Side-chain swaps in a minibinder for the bacterial ribonuclease P protein

The target was the protein component of bacterial ribonuclease P.

Target sequence: MSESLKNSQQFGNVYKNGKSFANKYLVMYVCKNELSINRLGISVSKKVGNSVVRHRISRLIRESYRLNDSISNSGLDIVIVARAGSKGKNYSEISSALMHLAKLHKIISSSEPDRN

Starting binder sequence: DEDEIWDHYMSNGDSPDFRKLNRALTLQFQVVDGDDVSASDRESKRREAERLLREVNGNEASERLARYLRRQLAQ

Modelled complex:
């Protein structure tokens, strides 16, 4: 089960105290919290496009995160940032980028996503 | 081209250049899109990112990505 981050202070804490990895499409920050659930925040770069374009990318990220059962649910605040390079990308491309960062953060359960 | 330098970056985890590039990438986001970043904090982050990128010298691909990112920081 996960919740959303609610305000700029929660996002700011993750940016300040979290570990971060980036790739061409996304940045992922991960910070431990004191809860038994994960909280997810999504930010989309203004360079991605207008509000319609940004909302689409945000939705793809949220859907990818929600549908990936392998991401640990172990008390993490997670912020995912869509960089300008994510403009125009489809679900498969966004999902692959997200899982790459989750692997770098070592928050994927025992599955090995690059085995195939 | 651009995809090639990113692919190289993604394959070189845990090197000194990877850590510098990764830190600079996260600082660049805060410089460009940070909502709660003051003008002085923004300038401090820009200077740190630029310093890290200038220190990248381990291989040609890493240096190419560092130059690309420095151009983005200037704009």
């Amino acid at each position: 089960m996960s919740e959303s981050l609610k305000n700029s202070q929660q996002f700011g804490n993750v940016y300040k105290n979290g570990k971060s990895f980036a790739n061409k499409y996304l940045v992922m920050y991960v910070c431990k919290n004191e809860l038994s659930i994960n909280r997810l925040g999504i930010s989309v770069s203004k360079k991605v496009g207008n509000s319609v374009v940004r909302h689409r990318i945000s939705r793809l990220i949220r859907e990818s995160y929600r549908l990936n059962d392998s991401i640990s649910n172990s008390g993490l605040d997670i912020v995912i940032v869509a960089r300008a390079g994510s403009k125009g990308k489809n679900y498969s491309e966004i999902s692959s980028a997200l899982m790459h960062l989750a692997k770098l953060h070592k928050i994927i359960s025992s599955s090995e996503p690059d085995r195939n | 081209d651009e995809d090639e330098i990113w692919d190289h970056y993604m394959s070189n985890g845990d090197s000194p250049d990877f850590r510098k590039l990764n830190r600079a990438l996260t600082l660049q986001f805060q410089v460009v899109d940070g909502d709660d970043v003051s003008a002085s904090d923004r300038e401090s982050k820009r200077r740190e990112a630029e310093r890290l990128l200038r220190e990248v010298n381990g291989n040609e691909a890493s240096e190419r990505l560092a130059r690309y990112l420095r151009r983005q920081l200037a704009q």

All structures and binding outcomes described here were computed, and none was measured in an assay.

The first step changed the binder's Phe29 to Leu and Asp36 to Gln. Phe29 had rested against the target's Tyr29 and Val81, while Asp36, in a loop, had no lasting contact. Versus the baseline, the best design so far, this variant was predicted to be the weaker binder. It had no reliable pose, leaving the cause unclear.

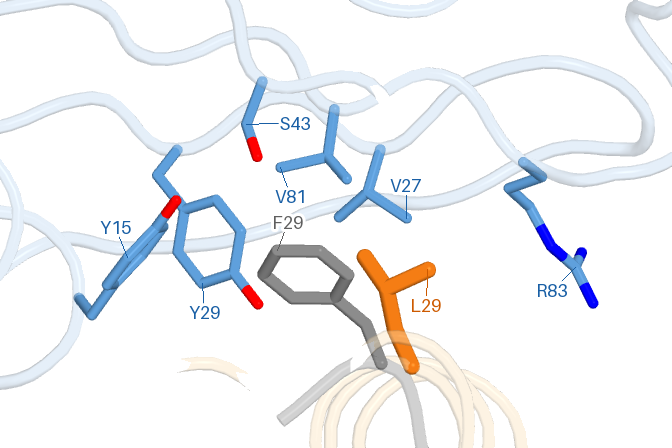
Phe29 to Leu near the target's Tyr29 and Val81, with the old side chain gray, the new one orange and target residues blue. Each close-up shows one of several predicted models, with close polar atoms joined by dashes; only those that persist from model to model count as bonds in the text.

The next step combined Tyr9 to Phe, Gln28 to Glu and Phe29 to Leu. Tyr9 had hydrogen-bonded to the backbone of the target's Ala22, and Gln28 to its Arg83. In simulations, the variant was predicted to bind less favorably than the baseline. Its placement was again uncertain. Leu29 was common to both setbacks but was never tested alone.

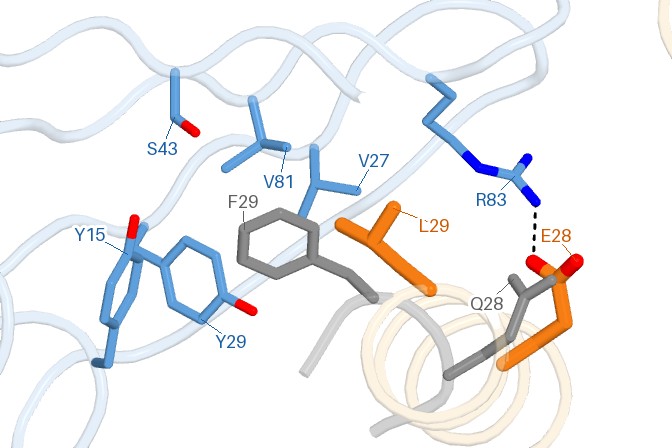
Phe29 to Leu and Gln28 to Glu near the target's Tyr29, Val81 and Arg83.

Met10 to Glu, Phe29 to Val, Asp33 to Glu and Gly34 to Met came together. Met10 had touched the target's Asn23 and His100, Phe29 its Tyr29 and Val81, and Asp33 had hydrogen-bonded to its Ser45. Gly34 had no steady partner. All told, the variant was predicted to bind far more strongly, and it became the baseline. Glu10 kept the same neighbors, Val29 met the target's Val27 and Arg83, and Met34 reached its Tyr15. Glu33 retained the Ser45 bond, adding a salt bridge to Arg83 and a hydrogen bond to the Ala84 backbone. The binder's Thr26 and Gln30 now engaged the target's Tyr29. A longer acid and a smaller neighbor may have let the second helix seat better, though no swap could be credited alone.

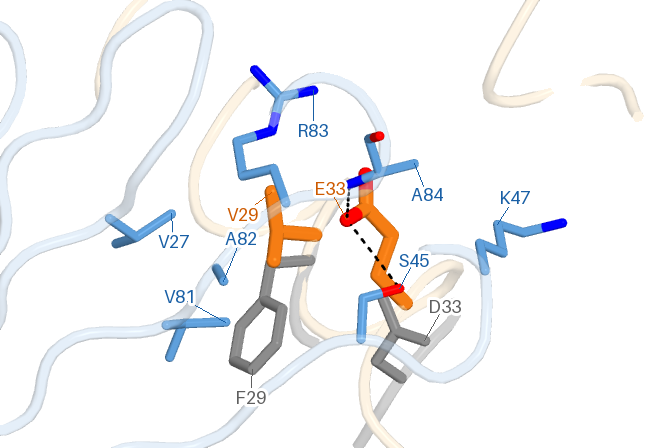
Asp33 to Glu and Phe29 to Val near the target's Val27, Ser45 and Arg83, with the old binder overlaid on the new pose.

In the first helix, Glu2 to Leu, Asp3 to Ser and Tyr9 to Phe followed. Glu2 had grazed the target's Lys24, Asp3 had formed a salt bridge with it, and Tyr9 had bonded to the Ala22 backbone. Modelled engagement of the target persisted about unchanged, and the baseline stayed. Leu2 lost touch, while Ser3 and Phe9 only brushed their old partners. Neither lost polar link seemed essential here.

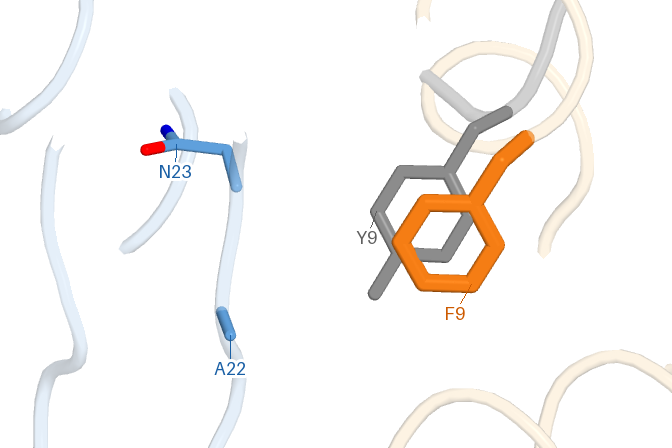
Tyr9 to Phe beside the target's Ala22 and Asn23.

Glu33 to Phe was tried alone, replacing the binder's link to the target's Ser45, Arg83 and Ala84. By the model's reckoning, the variant was a weaker binder than the baseline. The ring lay against the target's Val44, Ser45 and Val81, and the binder's Gln30 lost its bond to Tyr29. Nonpolar contact apparently could not replace a carboxylate's charge pairing and hydrogen bonds.

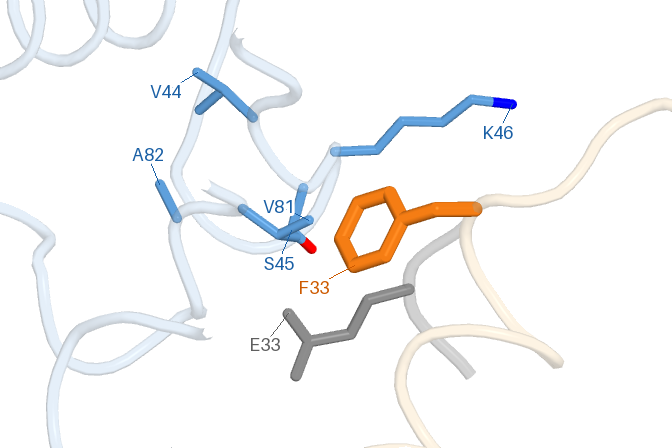
Glu33 to Phe near the target's Val44, Ser45 and Val81, with the old binder overlaid on the new pose.

The next swaps were Trp6 to Tyr, Val29 to Glu and Met34 to Trp. The old residues had touched, respectively, the target's Asn23 and Lys24, its Val27 and Arg83, and its Tyr15. The binder bearing the swaps was predicted to stick far worse than the baseline. No dependable pose emerged. A charge beside the target's Val27, or extra bulk near its Tyr15, may have been costly.

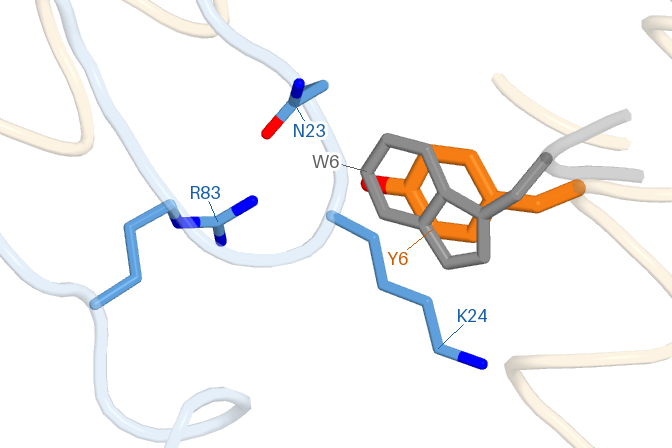
Trp6 to Tyr near the target's Asn23, Lys24 and Arg83, overlaid on the earlier pose.

Another step made Glu10 to Phe, Asn22 to Gln and Glu33 to Leu. Glu10 had adjoined the target's Asn23 and His100, Asn22 had hydrogen-bonded to the backbone of its Ser20 and Ala22, and Glu33 had paired with its Arg83. Versus the baseline, the variant was computed to be much the weaker binder. It could not be placed with confidence. Leucine cannot form a salt bridge, and glutamine may have been too long for the backbone bonds.

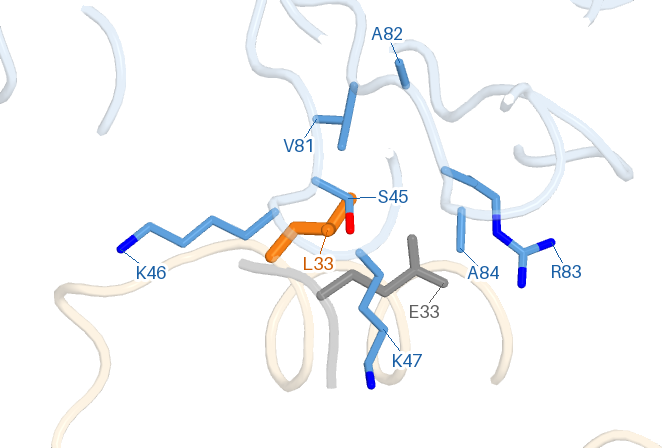
Glu33 to Leu near the target's Ser45, Arg83 and Ala84, overlaid on the earlier pose.

Trp6 to Tyr was then paired with Gly13 to Thr. Trp6 had leaned on the target's Asn23 and Lys24, and Gly13 had scarcely reached its Leu104. In simulations, the variant was predicted to bind more favorably, and it became the baseline. Tyr6 stayed against Lys24 and hydrogen-bonded to Arg83, while Thr13 settled on Leu104. The binder's Asp7 gained a salt bridge to Lys24, and its Glu10 a bond to that residue's backbone. Either new side chain could have helped, and the earlier setback involving Tyr6 now seemed due to its companions.

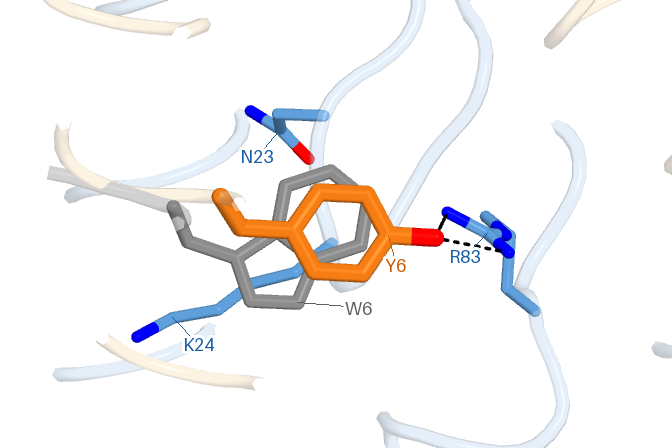
Trp6 to Tyr beside the target's Asn23, Lys24 and Arg83.

Asn22 to Leu, Val29 to Ile and Glu33 to Pro all fell in the second helix. These positions had held the target's Ser20 to Ala22 stretch, its Val27 and Arg83, and its Ser45, Arg83 and Ala84, respectively. All told, predicted binding was far weaker. The pose was unresolved, but leucine lacks asparagine's hydrogen-bonding amide, and proline both removes the charge and tends to disrupt helices.

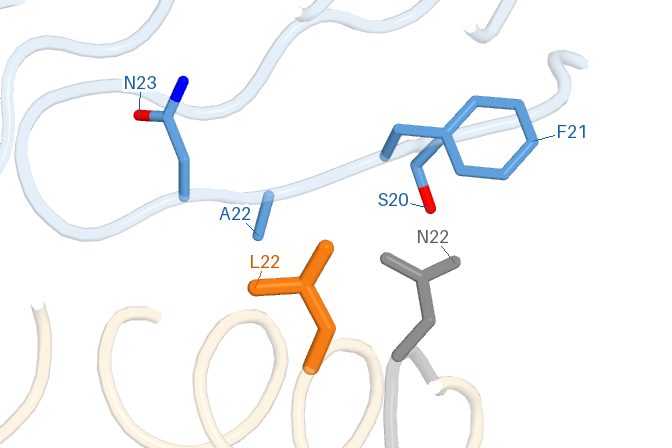
Asn22 to Leu near the target's Ser20, Phe21 and Ala22, overlaid on the earlier pose.

Phe18 to Glu came with Glu33 to Met. Phe18 had lain against the target's Phe21, and Glu33 had bridged to its Arg83. Modelled engagement waned sharply, with no trustworthy pose. The swaps put a charge at an aromatic contact and removed one from a polar site, and either could have been responsible.

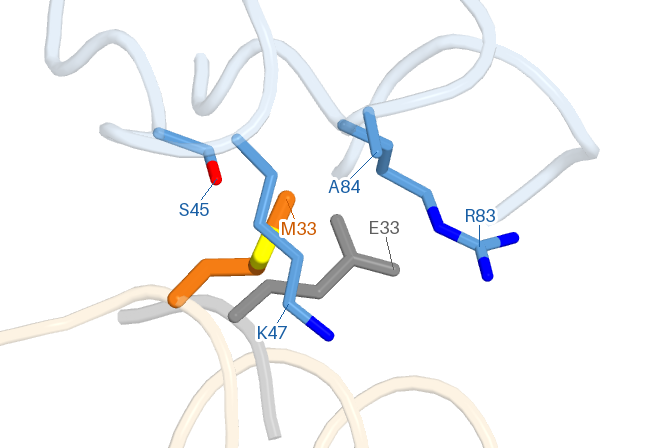
Glu33 to Met near the target's Ser45, Arg83 and Ala84, overlaid on the earlier pose.

The following step made Phe18 to Met, Glu33 to His and Asp35 to Trp, at positions touching the target's Phe21, Arg83 and Lys46, respectively. By the model's reckoning, this was a far weaker binder than the baseline. No convincing arrangement was found. Removing acids beside basic target residues probably hurt, and losing the Phe18 ring may have added to the cost.

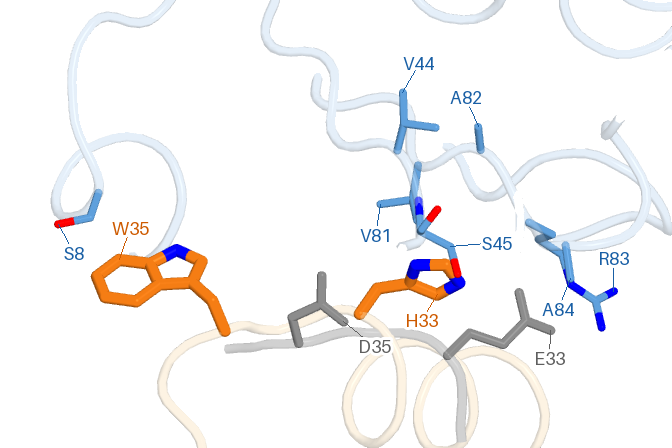
Glu33 to His and Asp35 to Trp near the target's Ser45 and Arg83, overlaid on the earlier pose.

Tyr6 to Gln and Tyr9 to Gln were made together. Tyr6 had engaged the target's Lys24 and Arg83, and Tyr9 its Ala22 backbone. The binder bearing both was expected to stick far worse than the baseline. Gln6 shifted to the target's His100, Gln9 made only glancing contacts, and the binder's Asp7 and Glu10 lost their links to Lys24. The rings probably helped position the first helix.

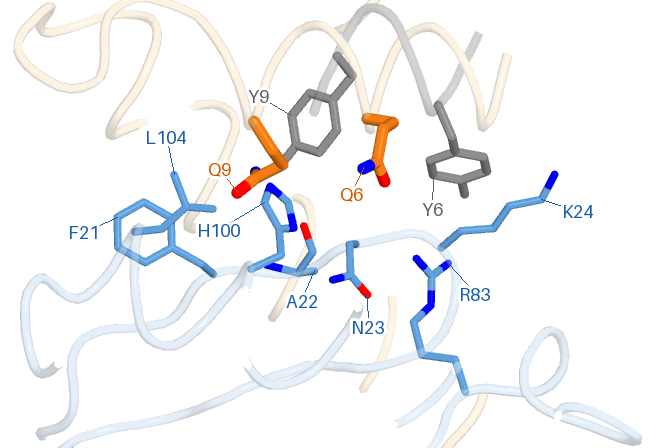
Tyr6 to Gln and Tyr9 to Gln near the target's Ala22, Lys24, Arg83 and His100.

Glu33 to Trp, on its own, revisited the residue bonded to the target's Ser45, Arg83 and Ala84. Versus the baseline, the variant was predicted to be the weaker binder. Tryptophan lay against the target's Lys47 and Ala84 without the salt bridge. As with phenylalanine, a ring seemed a poor substitute for the acid.

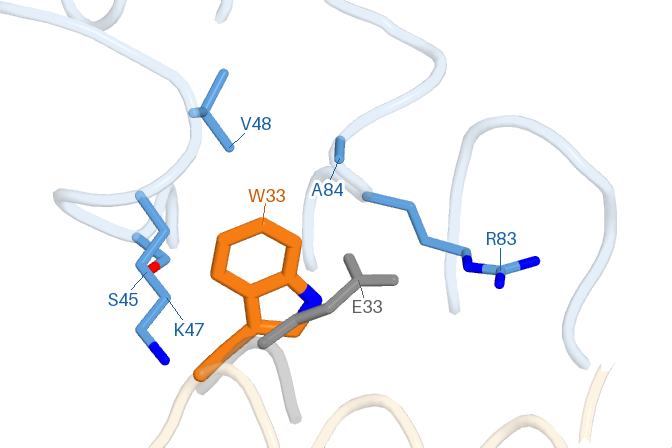
Glu33 to Trp near the target's Lys47, Arg83 and Ala84.

Thr26 to Val altered a binder residue that had hydrogen-bonded to the target's Ser20 and touched its Tyr29. In simulations, the variant was computed to bind more favorably, and the swap was kept. Val26 nestled against the target's Ser20, Val27 and Tyr29. Valine has nearly threonine's shape with a methyl in place of the hydroxyl, so this spot apparently valued nonpolar contact above the hydrogen bond.

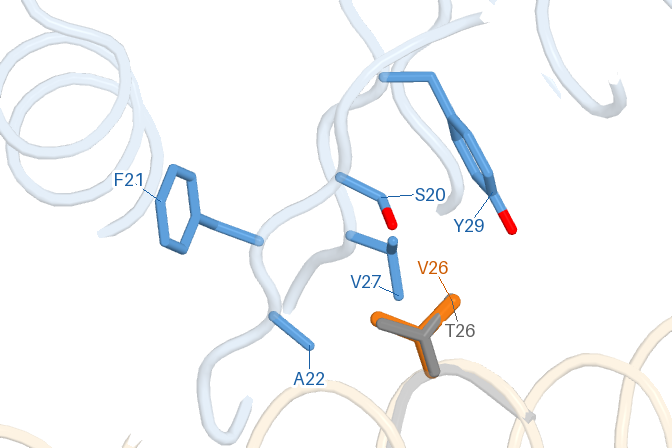
Thr26 to Val beside the target's Ser20, Val27 and Tyr29.

Glu10 to Phe was next combined with Leu25 to Phe. Glu10 had touched the target's Asn23 and His100 and bonded to its Lys24 backbone, while Leu25 had covered its Ala22. All told, the variant was computed to bind far more weakly. Both rings contacted Ala22 and Asn23, but the backbone bonds from binder positions 9 and 10 vanished. The added bulk may have crowded out those polar links.

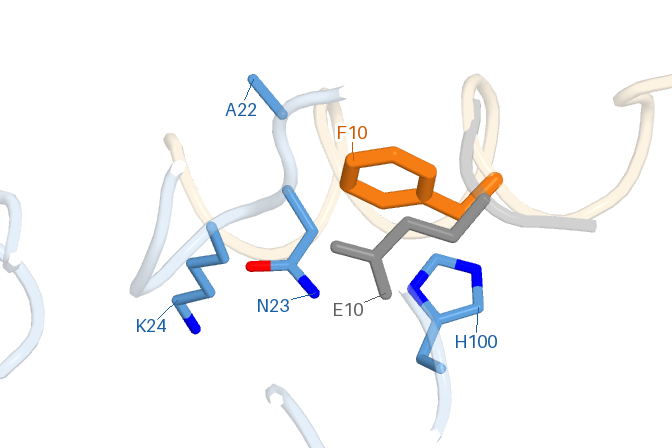
Glu10 to Phe near the target's Ala22, Asn23, Lys24 and His100.

Ile5 to Leu and Asp36 to Val changed binder residues with no steady target contact. Modelled engagement intensified, and the variant became the baseline. Leu5 remained out of contact, whereas Val36 reached the target's Tyr15. The binder's Glu10 gained a salt bridge to Lys24, though its Asp35 let go of Lys46. Covering the Tyr15 ring was a plausible cause, but was not isolated.

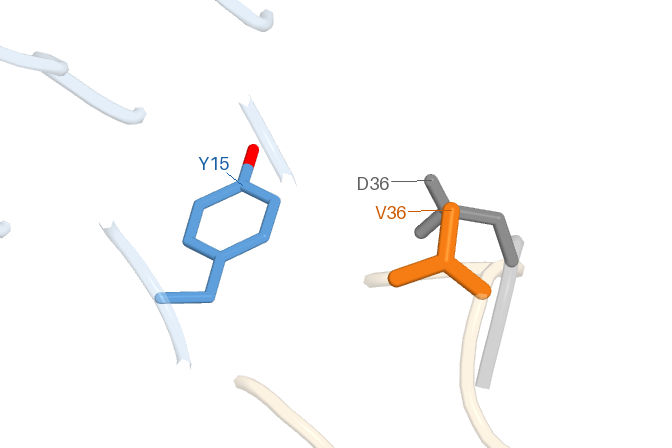
Asp36 to Val beside the target's Tyr15.

Gln30 to Glu accompanied Glu63 to Ile, Leu65 to Phe and Arg70 to Ile. Gln30 had hydrogen-bonded to the target's Tyr29, and the others lay in the fourth helix, out of contact. By the model's reckoning, the variant was about as good a binder as the baseline, which was retained. Glu30 kept the bond, suggesting that amide or acid could serve, and the other swaps found no partners.

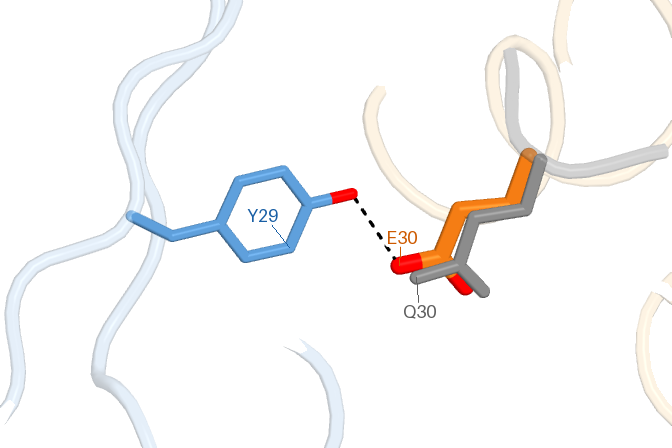
Gln30 to Glu beside the target's Tyr29.

Tyr6 to Gln was then joined by Val26 to Ile. Tyr6 had held the target's Lys24 and Arg83, and Val26 had touched its Ser20 and Tyr29. The binder bearing these swaps was predicted to stick far worse than the baseline. Ile26 spread onto the target's Phe21, Ala22 and Val27, but Gln6 only skimmed the surface, and the binder's Tyr9 and Glu10 lost their backbone bonds. The recurrence cast suspicion on Gln6 without clearing Ile26.

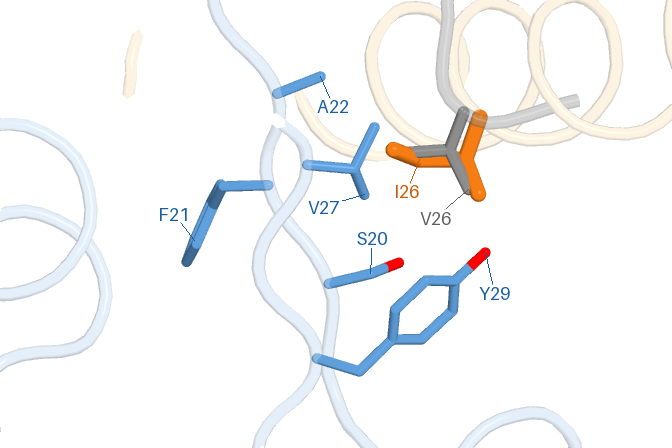
Val26 to Ile near the target's Ser20, Phe21, Ala22, Val27 and Tyr29.

Gln28 to Leu, Val37 to Phe and Gln72 to Glu were made together. Gln28 had only grazed the target's Arg83, and the others had no lasting contact. Versus the baseline, the variant was predicted to be the stronger binder, and it was adopted. Phe37 joined the binder's Met34 and Val36 on the target's Tyr15, while Leu28 and Glu72 made no steady contact. The aromatic pairing may have outweighed the loss of Glu10's salt bridge to Lys24, although its contribution was not tested separately.

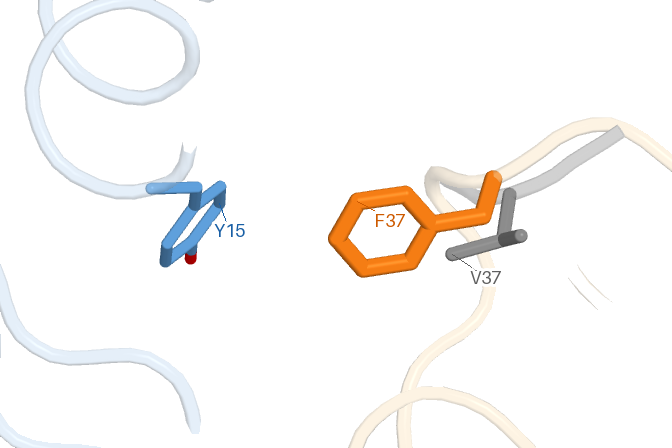
Val37 to Phe beside the target's Tyr15.

That variant was the best overall, with a confidently modelled interface and far better predicted binding than the starting design.

Final binder sequence: DEDELYDHYESNTDSPDFRKLNRALVLLVQVVEMDVFSASDRESKRREAERLLREVNGNEASERLARYLRRELAQ

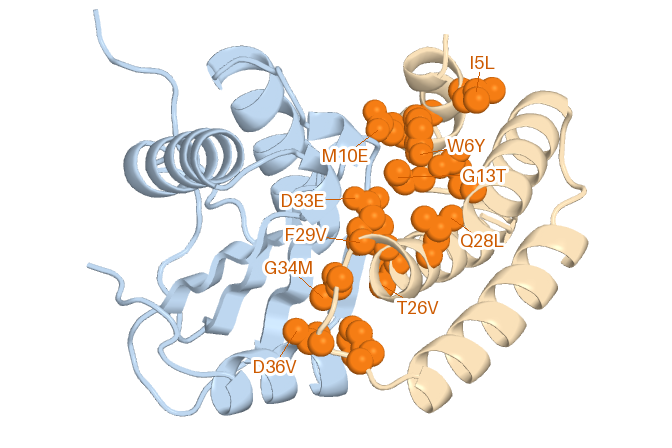
The whole final complex, with the target pale blue, the binder pale orange and side chains that differ from the start as orange spheres.

The predictions favored a binder that met this target's basic and backbone groups with polar partners and covered its nonpolar patches. The best-supported preference was glutamate at binder position 33, facing the target's Ser45, Arg83 and Ala84, since every variant that replaced it fared worse. In the first helix and the loop after it, the favored set was Tyr6 against the target's Lys24 and Arg83, a ring at position 9, Glu10 near its Asn23, Lys24 and His100, and Thr13 on its Leu104.

The second helix did best with Phe18 on the target's Phe21, Asn22 bonded to the adjoining backbone, compact valines at 26 and 29, and a hydrogen-bonding residue at 30. In the following loop, the predictions favored nonpolar side chains at 34, 36 and 37 around the target's Tyr15. They argued against rings at 33 and, less firmly because those swaps came in groups, against glutamine at 6, phenylalanine at 10 or 25, leucine or a charge at 29, and replacing Phe18 or Asn22.